# Nanobody substitutions against a lysozyme 1-like protein

Target, lysozyme 1-like from Deuterostomia: MMKTTVWFVAVLFACVLHESSSTAYEDCVDCICQVESNCRVPRPLCHRDGGSDSCGPYQIKYAYWLDARLRGGNLRGDWRTCARSPRCSRRAVRGYMDRYATRRRLGRQPTCEDWARIHNGGPNGYRRASTLAYWRRVQNCL

Starting nanobody (the binder), numbered sequentially rather than by an antibody scheme: QVQLVESGGGLVQPGRSLRLSCAASGYTVSSYSMAWYRQAPGKQRELVASILRKGNTKYADSVKGRFTISRDNGKNTVYLQMNSLKPEDTAVYYCNVRFRDYWGQGTQVTVSS

The two are predicted to dock like this:
Amino acid sequence: MMKTTVWFVAVLFACVLHESSSTAYEDCVDCICQVESNCRVPRPLCHRDGGSDSCGPYQIKYAYWLDARLRGGNLRGDWRTCARSPRCSRRAVRGYMDRYATRRRLGRQPTCEDWARIHNGGPNGYRRASTLAYWRRVQNCL
Amino acid sequence: QVQLVESGGGLVQPGRSLRLSCAASGYTVSSYSMAWYRQAPGKQRELVASILRKGNTKYADSVKGRFTISRDNGKNTVYLQMNSLKPEDTAVYYCNVRFRDYWGQGTQVTVSS
């Protein structure tokens, strides 16, 4: 009876913690697309940014998509098709963050600041001053 | 399919209160960011209040301190409590799944002497 009670409490605690992390992540990614494109498929689909194209509601570059795909995300088709698709591009964002926004790399649990700055500035964006203005825009959407 | 049904609008005198409801079906209100918008005649639709998945709320400056957004997950419903109503609050109020193009039909709120 006491062991069963302990197991129930542990399960509830784990579920609450997992749900909070997932909820915070999803709210953050909503605000990333809001900042990038007002969460709409841009016209034109792609914008020239820093010598390469950024495409779709999340303004994903080819190299970003490749990194997300190599993490084993369910990314089918080509980069531009995936970037245009809200569902596919959101999976690409998840795959990219699973690769680069890790406790191992950051030395702590990632936050929306880390996800936003990594989205904007790449794997080390979380510590680059050049991503702080982008973070403030995402933060204002939260 | 997603459906949002607003209710609770009406004609009220300035200084009174109304509570708007947005009953959702086809999805769970706690799984998305939710919002109330309003549109007065001849004006653009504007954000009134929003509630994030994690529960954080935001308000337009014109309604801060008077309006409160909330949700009841058990009833799958989002609310807008509107206190100290003013004539300039007169509008059609819409419930919306924020960052998605899903809207209710709207409910009219008229604040008049």
């Amino acid at each position: 009876m006491m062991k069963t009670t302990v197991w129930f409490v542990a399960v509830l605690f784990a579920c609450v913690l997992h749900e909070s992390s997932s909820t915070a992540y999803e709210d953050c990614v909503d605000c990333i697309c809001q900042v990038e494109s007002n969460c709409r498929v841009p016209r034109p689909l792609c914008h020239r940014d820093g010598g390469s194209d950024s495409c779709g509601p999340y303004q994903i570059k080819y190299a970003y998509w490749l990194d997300a795909r190599l993490r084993g995300g369910n990314l089918r088709g080509d980069w531009r098709t995936c970037a245009r698709s809200p569902r596919c591009s959101r999976r690409a964002v998840r795959g990219y963050m699973d690769r680069y926004a890790t406790r191992r790399r950051l030395g702590r649990q990632p936050t929306c600041e880390d996800w936003a700055r990594i989205h904007n500035g790449g794997p080390n964006g979380y510590r680059r001053a050049s991503t702080l203005a982008y973070w403030r825009r995402v933060q204002n959407c939260l | 399919q997603v459906q949002l049904v607003e209710s609770g609008g009406g004609l009220v005198q300035p200084g009174r209160s109304l509570r708007l409801s947005c009953a959702a079906s086809g999805y769970t209100v706690s799984s998305y960011s939710m919002a109330w918008y309003r549109q007065a005649p001849g004006k653009q639709r504007e954000l009134v209040a929003s509630i994030l998945r994690k529960g954080n709320t935001k308000y337009a400056d014109s309604v801060k301190g008077r309006f409160t957004i909330s949700r009841d997950n058990g009833k799958n419903t989002v609310y807008l409590q509107m206190n100290s109503l003013k004539p300039e609050d007169t509008a059609v109020y819409y419930c919306n799944v924020r960052f998605r193009d899903y809207w209710g039909q709207g409910t009219q709120v008229t604040v008049s002497s």

All structures and binding outcomes here are computational predictions, not laboratory measurements.

## Round 1

Binder residue R98, in CDR3, only grazes the target's C141. What follows from substituting R to F at position 98?

Result: Predicted affinity rises, and this variant becomes the parent sequence. F98 rests against target D30 and C39, and the binder shifts. Its S33 now hydrogen-bonds to D30, while its F99 leaves D30, Q34 and C141 and reaches C33. The ring probably offers a better packing surface than the flexible, charged arginine.

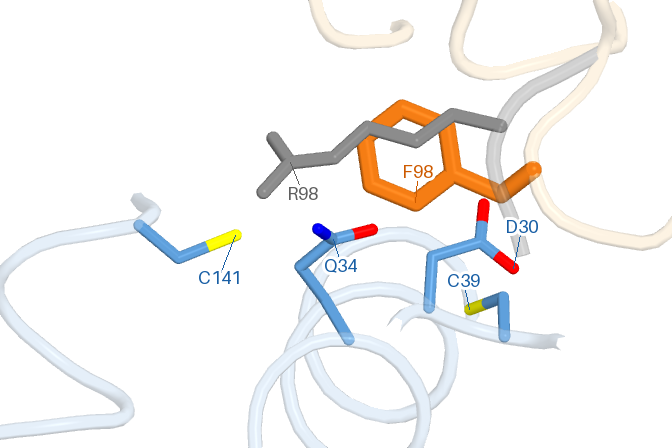
R to F at position 98 near target D30, Q34, C39 and C141, with the old side chain gray, the new one orange and target residues blue. Throughout, dashed lines are the polar contacts of just the one model drawn; the discussion ignores those that don't recur across predictions.

## Round 2

The binder's L52, in CDR2, lies against target D27, C31 and L142, and its F98 against D30 and C39. How does L to I at position 52 fare together with F to Y at position 98?

Result: The pair is predicted to be severely damaging, and the parent sequence stays. The variant cannot be placed reliably on the target. Both substitutions are chemically modest, and this round cannot separate their effects.

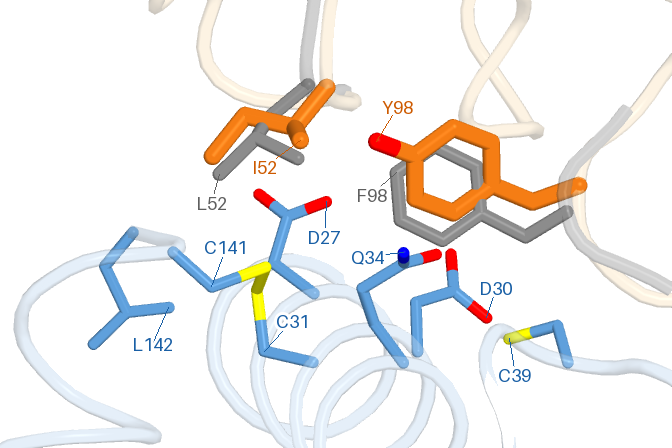
L to I at position 52 and F to Y at position 98, with target D27, D30, C31, C39 and L142.

## Round 3

With binder L52 still touching target D27, C31 and L142, what does L to F at position 52 do alone?

Result: It is predicted to impair binding greatly and is not kept. No dependable binding arrangement emerges, so contacts cannot explain why the larger ring does poorly in this particular sequence.

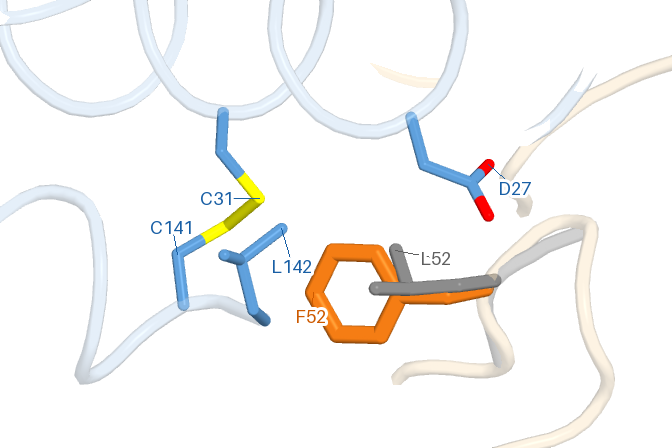
L to F at position 52, overlaid on the parent's pose beside target D27, C31, C141 and L142.

## Round 4

The binder's F98 contacts target D30 and C39. What is the effect of F to Y at position 98, which adds only a hydroxyl group?

Result: Predicted affinity falls steeply, with no trustworthy pose, and F98 is retained. The hydroxyl may be hard to fit or too costly to strip of water. This substitution alone could account for the outcome of round 2, leaving the effect of I52 unknown.

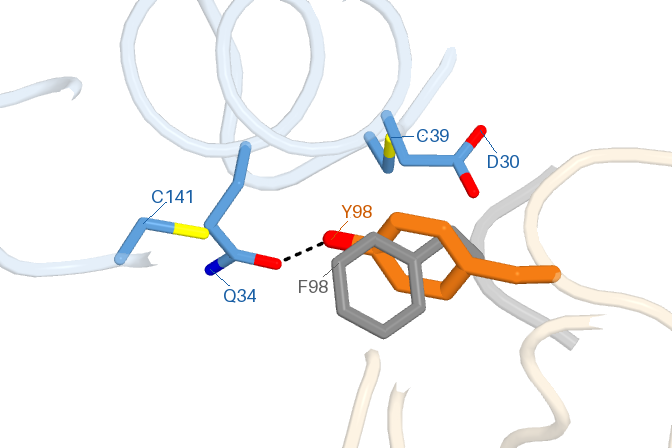
F to Y at position 98, with target D30, Q34, C39 and C141.

## Round 5

In CDR1, binder S33 hydrogen-bonds to target D27 and D30 and sits close against D30. What happens with S to A at position 33?

Result: The substitution is predicted to be beneficial and enters the parent sequence. A33 keeps the contact with D30 but cannot make the side-chain hydrogen bonds. Those bonds may not have repaid the cost of removing water from the serine and the aspartates.

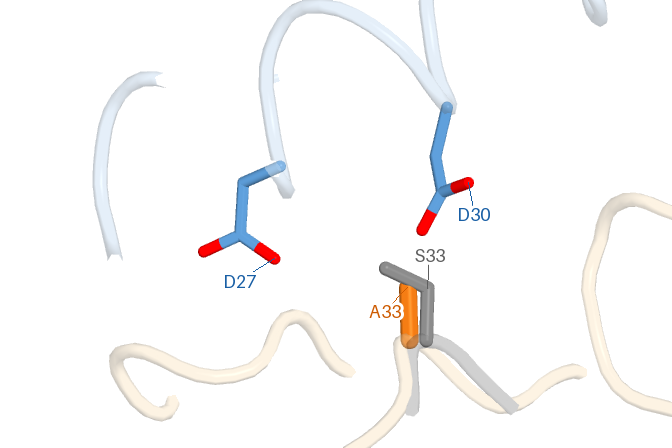
S to A at position 33, beside target D27 and D30.

## Round 6

Binder L52 now touches target D27 and L142, while F98 touches D30, Q34 and C39. How does the design respond to L to F at position 52 plus F to I at position 98?

Result: The combination is predicted to be very harmful and is dropped. Its placement on the target is uncertain. Isoleucine is hydrophobic but lacks a flat aromatic face, which may matter, although neither substitution can be singled out.

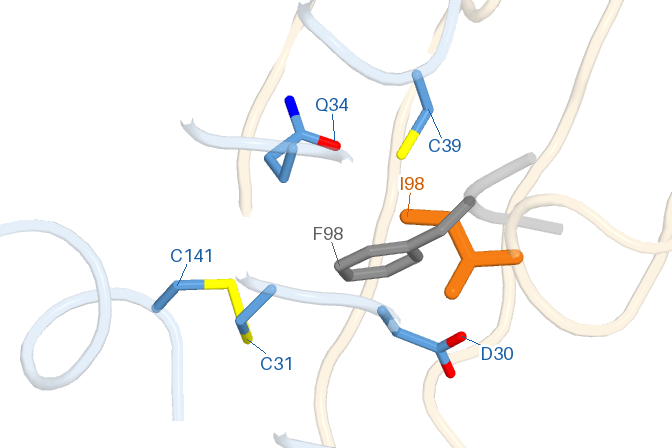
F to I at position 98, with target D30, C31, Q34, C39 and C141.

## Round 7

The binder's L52 meets target D27 and L142. What comes of L to P at position 52?

Result: A large drop in affinity is predicted, without a credible pose, so L52 stays. Proline has less reach and restricts the backbone, which could disturb the neighboring CDR2 residues that hold target D27.

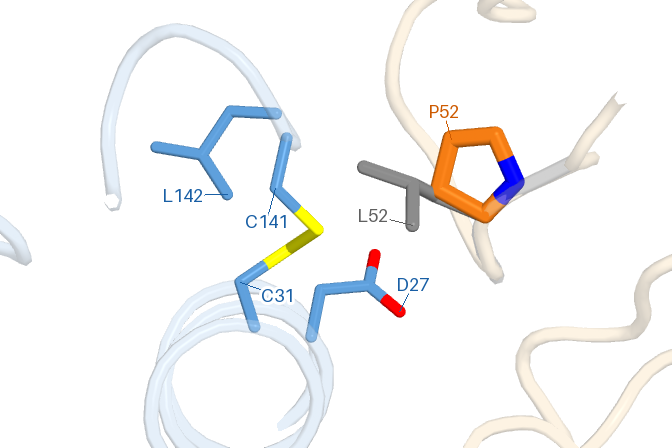
L to P at position 52, overlaid on the parent's pose near target D27, C31, C141 and L142.

## Round 8

Binder F98 lies on target D30, Q34 and C39, and F99 nestles among C33, C39, P57, Y58 and P86. What about F to K at position 98 with F to Q at position 99?

Result: Together they are predicted to be strongly deleterious, and the parent sequence is unchanged. No reliable complex is found. Replacing both rings with polar side chains probably removes much of the hydrophobic contact made by CDR3, though each substitution's share is unknown.

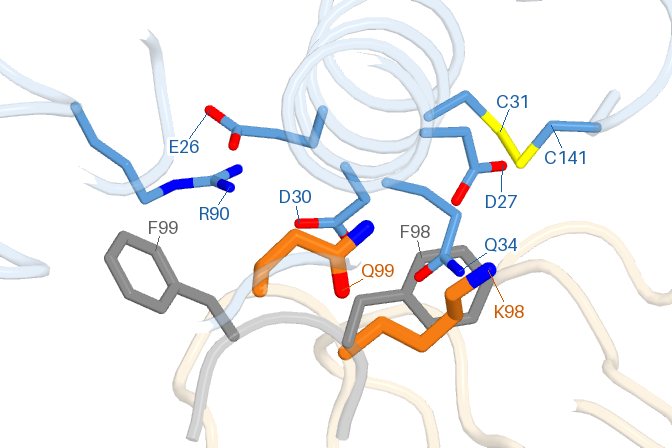
F to K at position 98 and F to Q at position 99, overlaid on the parent's pose near target D30, C31, Q34 and C141.

## Round 9

Binder R53, in CDR2, forms salt bridges with target D27 and D30, lies along E26 and D27, and sits near the like-charged R90. It also hydrogen-bonds to the backbone of E26 and, through its own backbone, to D27. Binder N56 just brushes target L142. What follows from R to I at position 53 and N to F at position 56?

Result: The pair is predicted to impair binding severely and is discarded. The pose becomes indeterminate. Losing the salt bridges is a plausible cause, but F56 may also contribute.

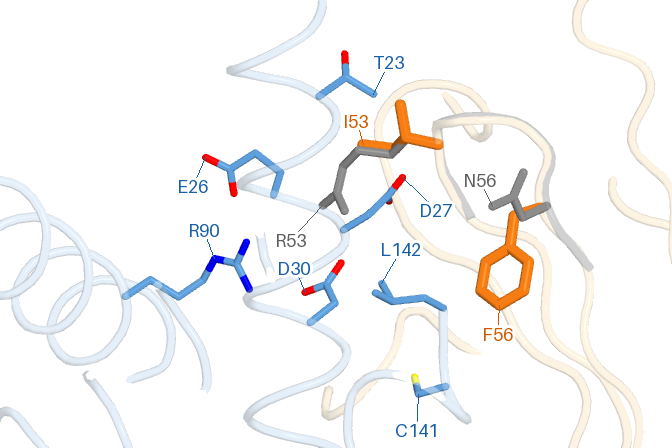
R to I at position 53 and N to F at position 56, overlaid on the parent's pose with target E26, D27, D30, R90 and L142.

## Round 10

The binder's F99 occupies a largely hydrophobic patch formed by target C33, C39, P57, Y58 and P86. How does F to L at position 99 fare?

Result: The substitution is predicted to be advantageous and is carried forward. L99 touches the same residues, so the contacts alone do not explain the gain. A smaller, more flexible hydrophobic side chain may settle into the patch more easily.

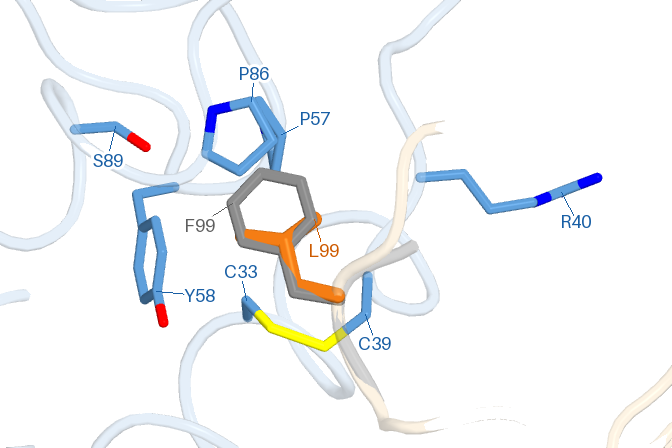
F to L at position 99, among target C33, C39, P57, Y58 and P86.

## Round 11

Binder L52 contacts target D27 and L142, and R100, in CDR3, skims C39. What is the effect of L to F at position 52 combined with R to G at position 100?

Result: Predicted affinity rises, and both substitutions join the parent sequence. F52 keeps D27 and L142 and adds C31 and C141. G100 has no lasting target contact, while the backbone of binder framework residue R45 gains a hydrogen bond to target R40.

F52 was also present in the poorly scoring variants of rounds 3 and 6, so its effect seems to depend on the surrounding sequence. Binder A33, L99 or G100 may let the ring fit, but neither of this round's substitutions can be credited alone.

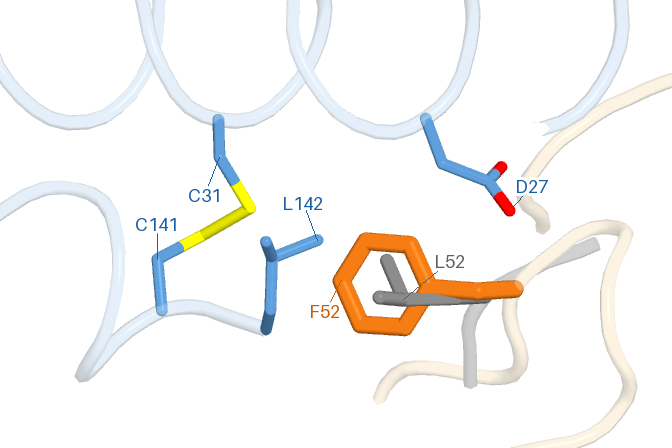
L to F at position 52, with target D27, C31, C141 and L142.

## Round 12

Binder R53 runs along target T23, E26 and D27, hydrogen-bonds to the E26 backbone and to D27, and forms salt bridges with D27 and D30. What does R to K at position 53 do?

Result: It is predicted to be highly damaging, leaving no well-defined pose, and R53 is kept. Positive charge alone appears insufficient. Arginine's broad guanidinium group can probably engage both aspartates and the backbone in a way that lysine's amine cannot.

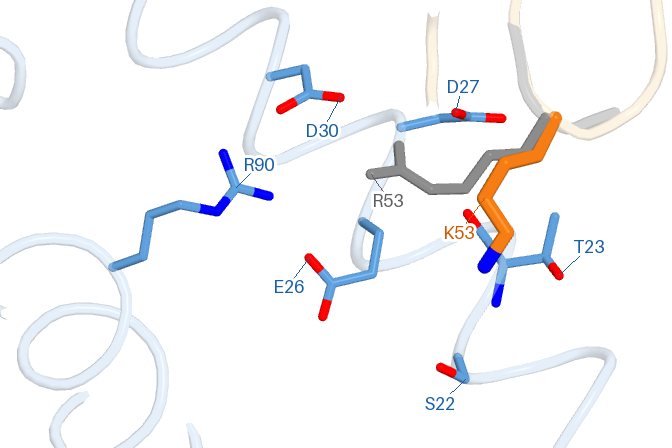
R to K at position 53, overlaid on the parent's pose near target T23, E26, D27 and D30.

## Round 13

The binder's F98 covers target D30, Q34 and C39. What happens with F to E at position 98?

Result: Predicted affinity falls sharply, so the parent sequence stands. The variant has no dependable placement. Glutamate gives up the ring and would bring a negative charge beside D30, both likely penalties.

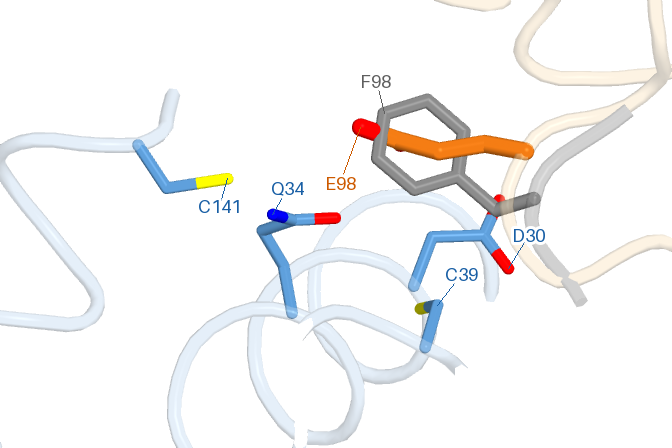
F to E at position 98, overlaid on the parent's pose beside target D30, Q34, C39 and C141.

## Round 14

Binder F52 presses against target D27, C31, C141 and L142. How does the design respond to F to K at position 52?

Result: The substitution is predicted to be very harmful and is not adopted. No convincing complex emerges. Although D27 offers an opposite charge, the cysteines and leucine make this site mostly nonpolar and probably a poor place to bury an amine.

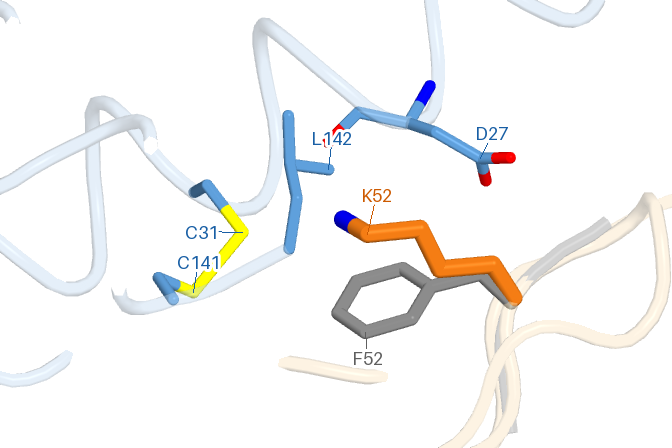
F to K at position 52, overlaid on the parent's pose with target D27, C31, C141 and L142.

## Round 15

The binder's L99 now sits against target C33, C39, P57 and P86. What comes of L to F at position 99 in this parent sequence?

Result: The reversal is predicted to be deleterious, and L99 remains. F99 makes only glancing contact with target C39, P86 and R90, and the hydrogen bond from binder R45 to target R40 disappears. As in round 10, leucine seems the easier fit.

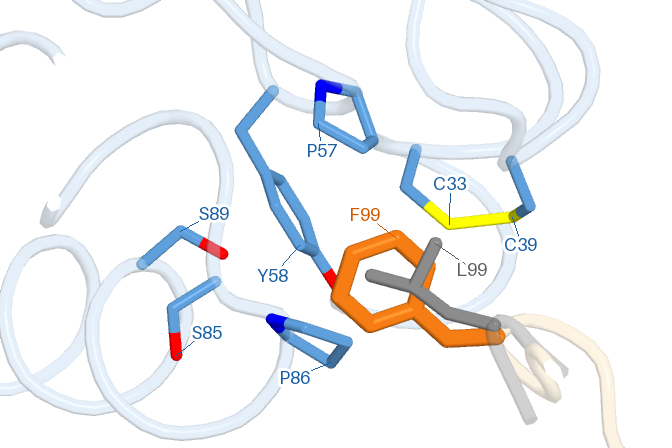
L to F at position 99, near target C33, C39, P57, Y58 and P86.

## Round 16

In CDR2, binder K54 leans on target T23 and hydrogen-bonds to D27 through its own backbone. What is the effect of K to S at position 54?

Result: It is predicted to impair binding greatly, so K54 stays. S54 hydrogen-bonds to D27, and binder L99 gains a backbone-to-backbone hydrogen bond with target C39. However, position 54 and binder R53 both lose T23, F52 loses L142, and R45 loses its bond to R40. Lysine's length, and perhaps its charge near this acidic helix, may help keep the binder seated.

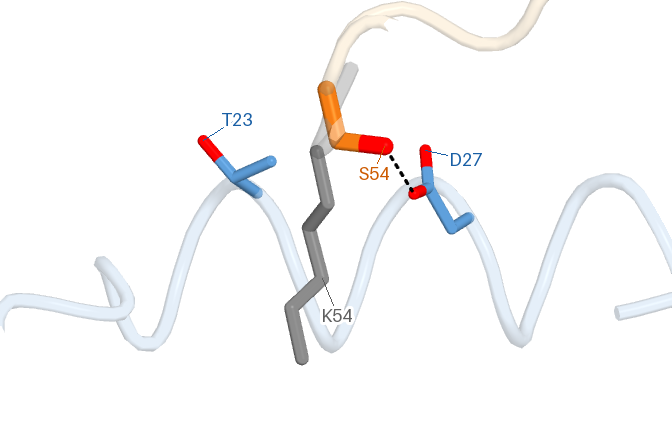
K to S at position 54, beside target T23 and D27.

## Round 17

Binder F52 contacts target D27, C31, C141 and L142, and F98 contacts D30, Q34 and C39. What follows from F to Y at position 52 together with F to N at position 98?

Result: The pair is predicted to be severely damaging, and the parent sequence is retained. The binding arrangement is unresolved. Both substitutions add polarity where nonpolar rings sat. Earlier rounds make the loss of F98 a likely contributor, while Y52 cannot be judged separately.

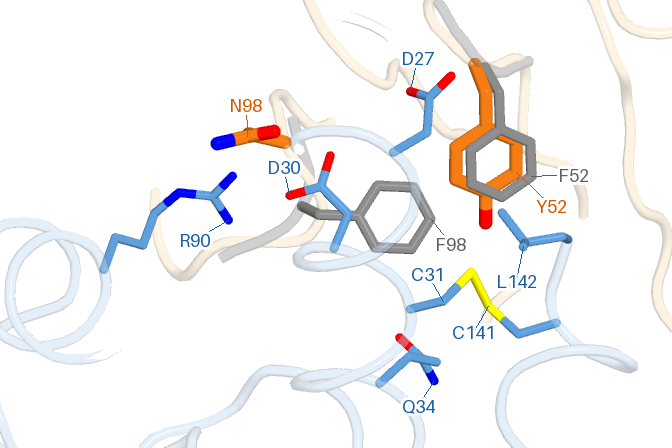
F to Y at position 52 and F to N at position 98, overlaid on the parent's pose near target D27, D30, C31, Q34, C141 and L142.

## The best design and the target's preferences

The best design overall comes from round 11: QVQLVESGGGLVQPGRSLRLSCAASGYTVSSYAMAWYRQAPGKQRELVASIFRKGNTKYADSVKGRFTISRDNGKNTVYLQMNSLKPEDTAVYYCNVFLGDYWGQGTQVTVSS

It differs from the start by S to A at position 33, L to F at position 52, R to F at position 98, F to L at position 99 and R to G at position 100. Its predicted binding is far better, and its interface is modelled with confidence.

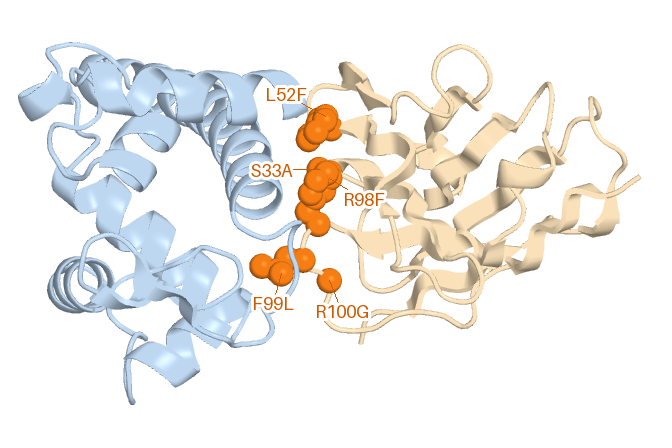
The whole final complex, with the target pale blue, the binder pale orange and side chains that differ from the start as orange spheres.

The predictions favor a binder that pairs charge with closely fitted hydrophobic side chains. The target's acidic helix, bearing E26, D27 and D30, calls for arginine at binder position 53 and prefers lysine to serine at 54. Beside it, alanine at 33 does better than serine despite forming fewer hydrogen bonds.

Binder position 98 favors phenylalanine against target D30, Q34 and C39, and position 99 favors leucine against C33, C39, P57 and P86. Position 52 suits a hydrophobic side chain facing C31, C141 and L142, with phenylalanine favored only alongside A33, L99 and G100. The binder's framework adds support: Q44 and R45 hydrogen-bond to target R40, L47 rests on Q34, and K58 hydrogen-bonds to the N140 backbone.

The predictions argue against tyrosine or glutamate at binder position 98, proline or lysine at 52, and even the conservative lysine at 53. On this target, they reward the precise shape of a side chain as well as its chemical class.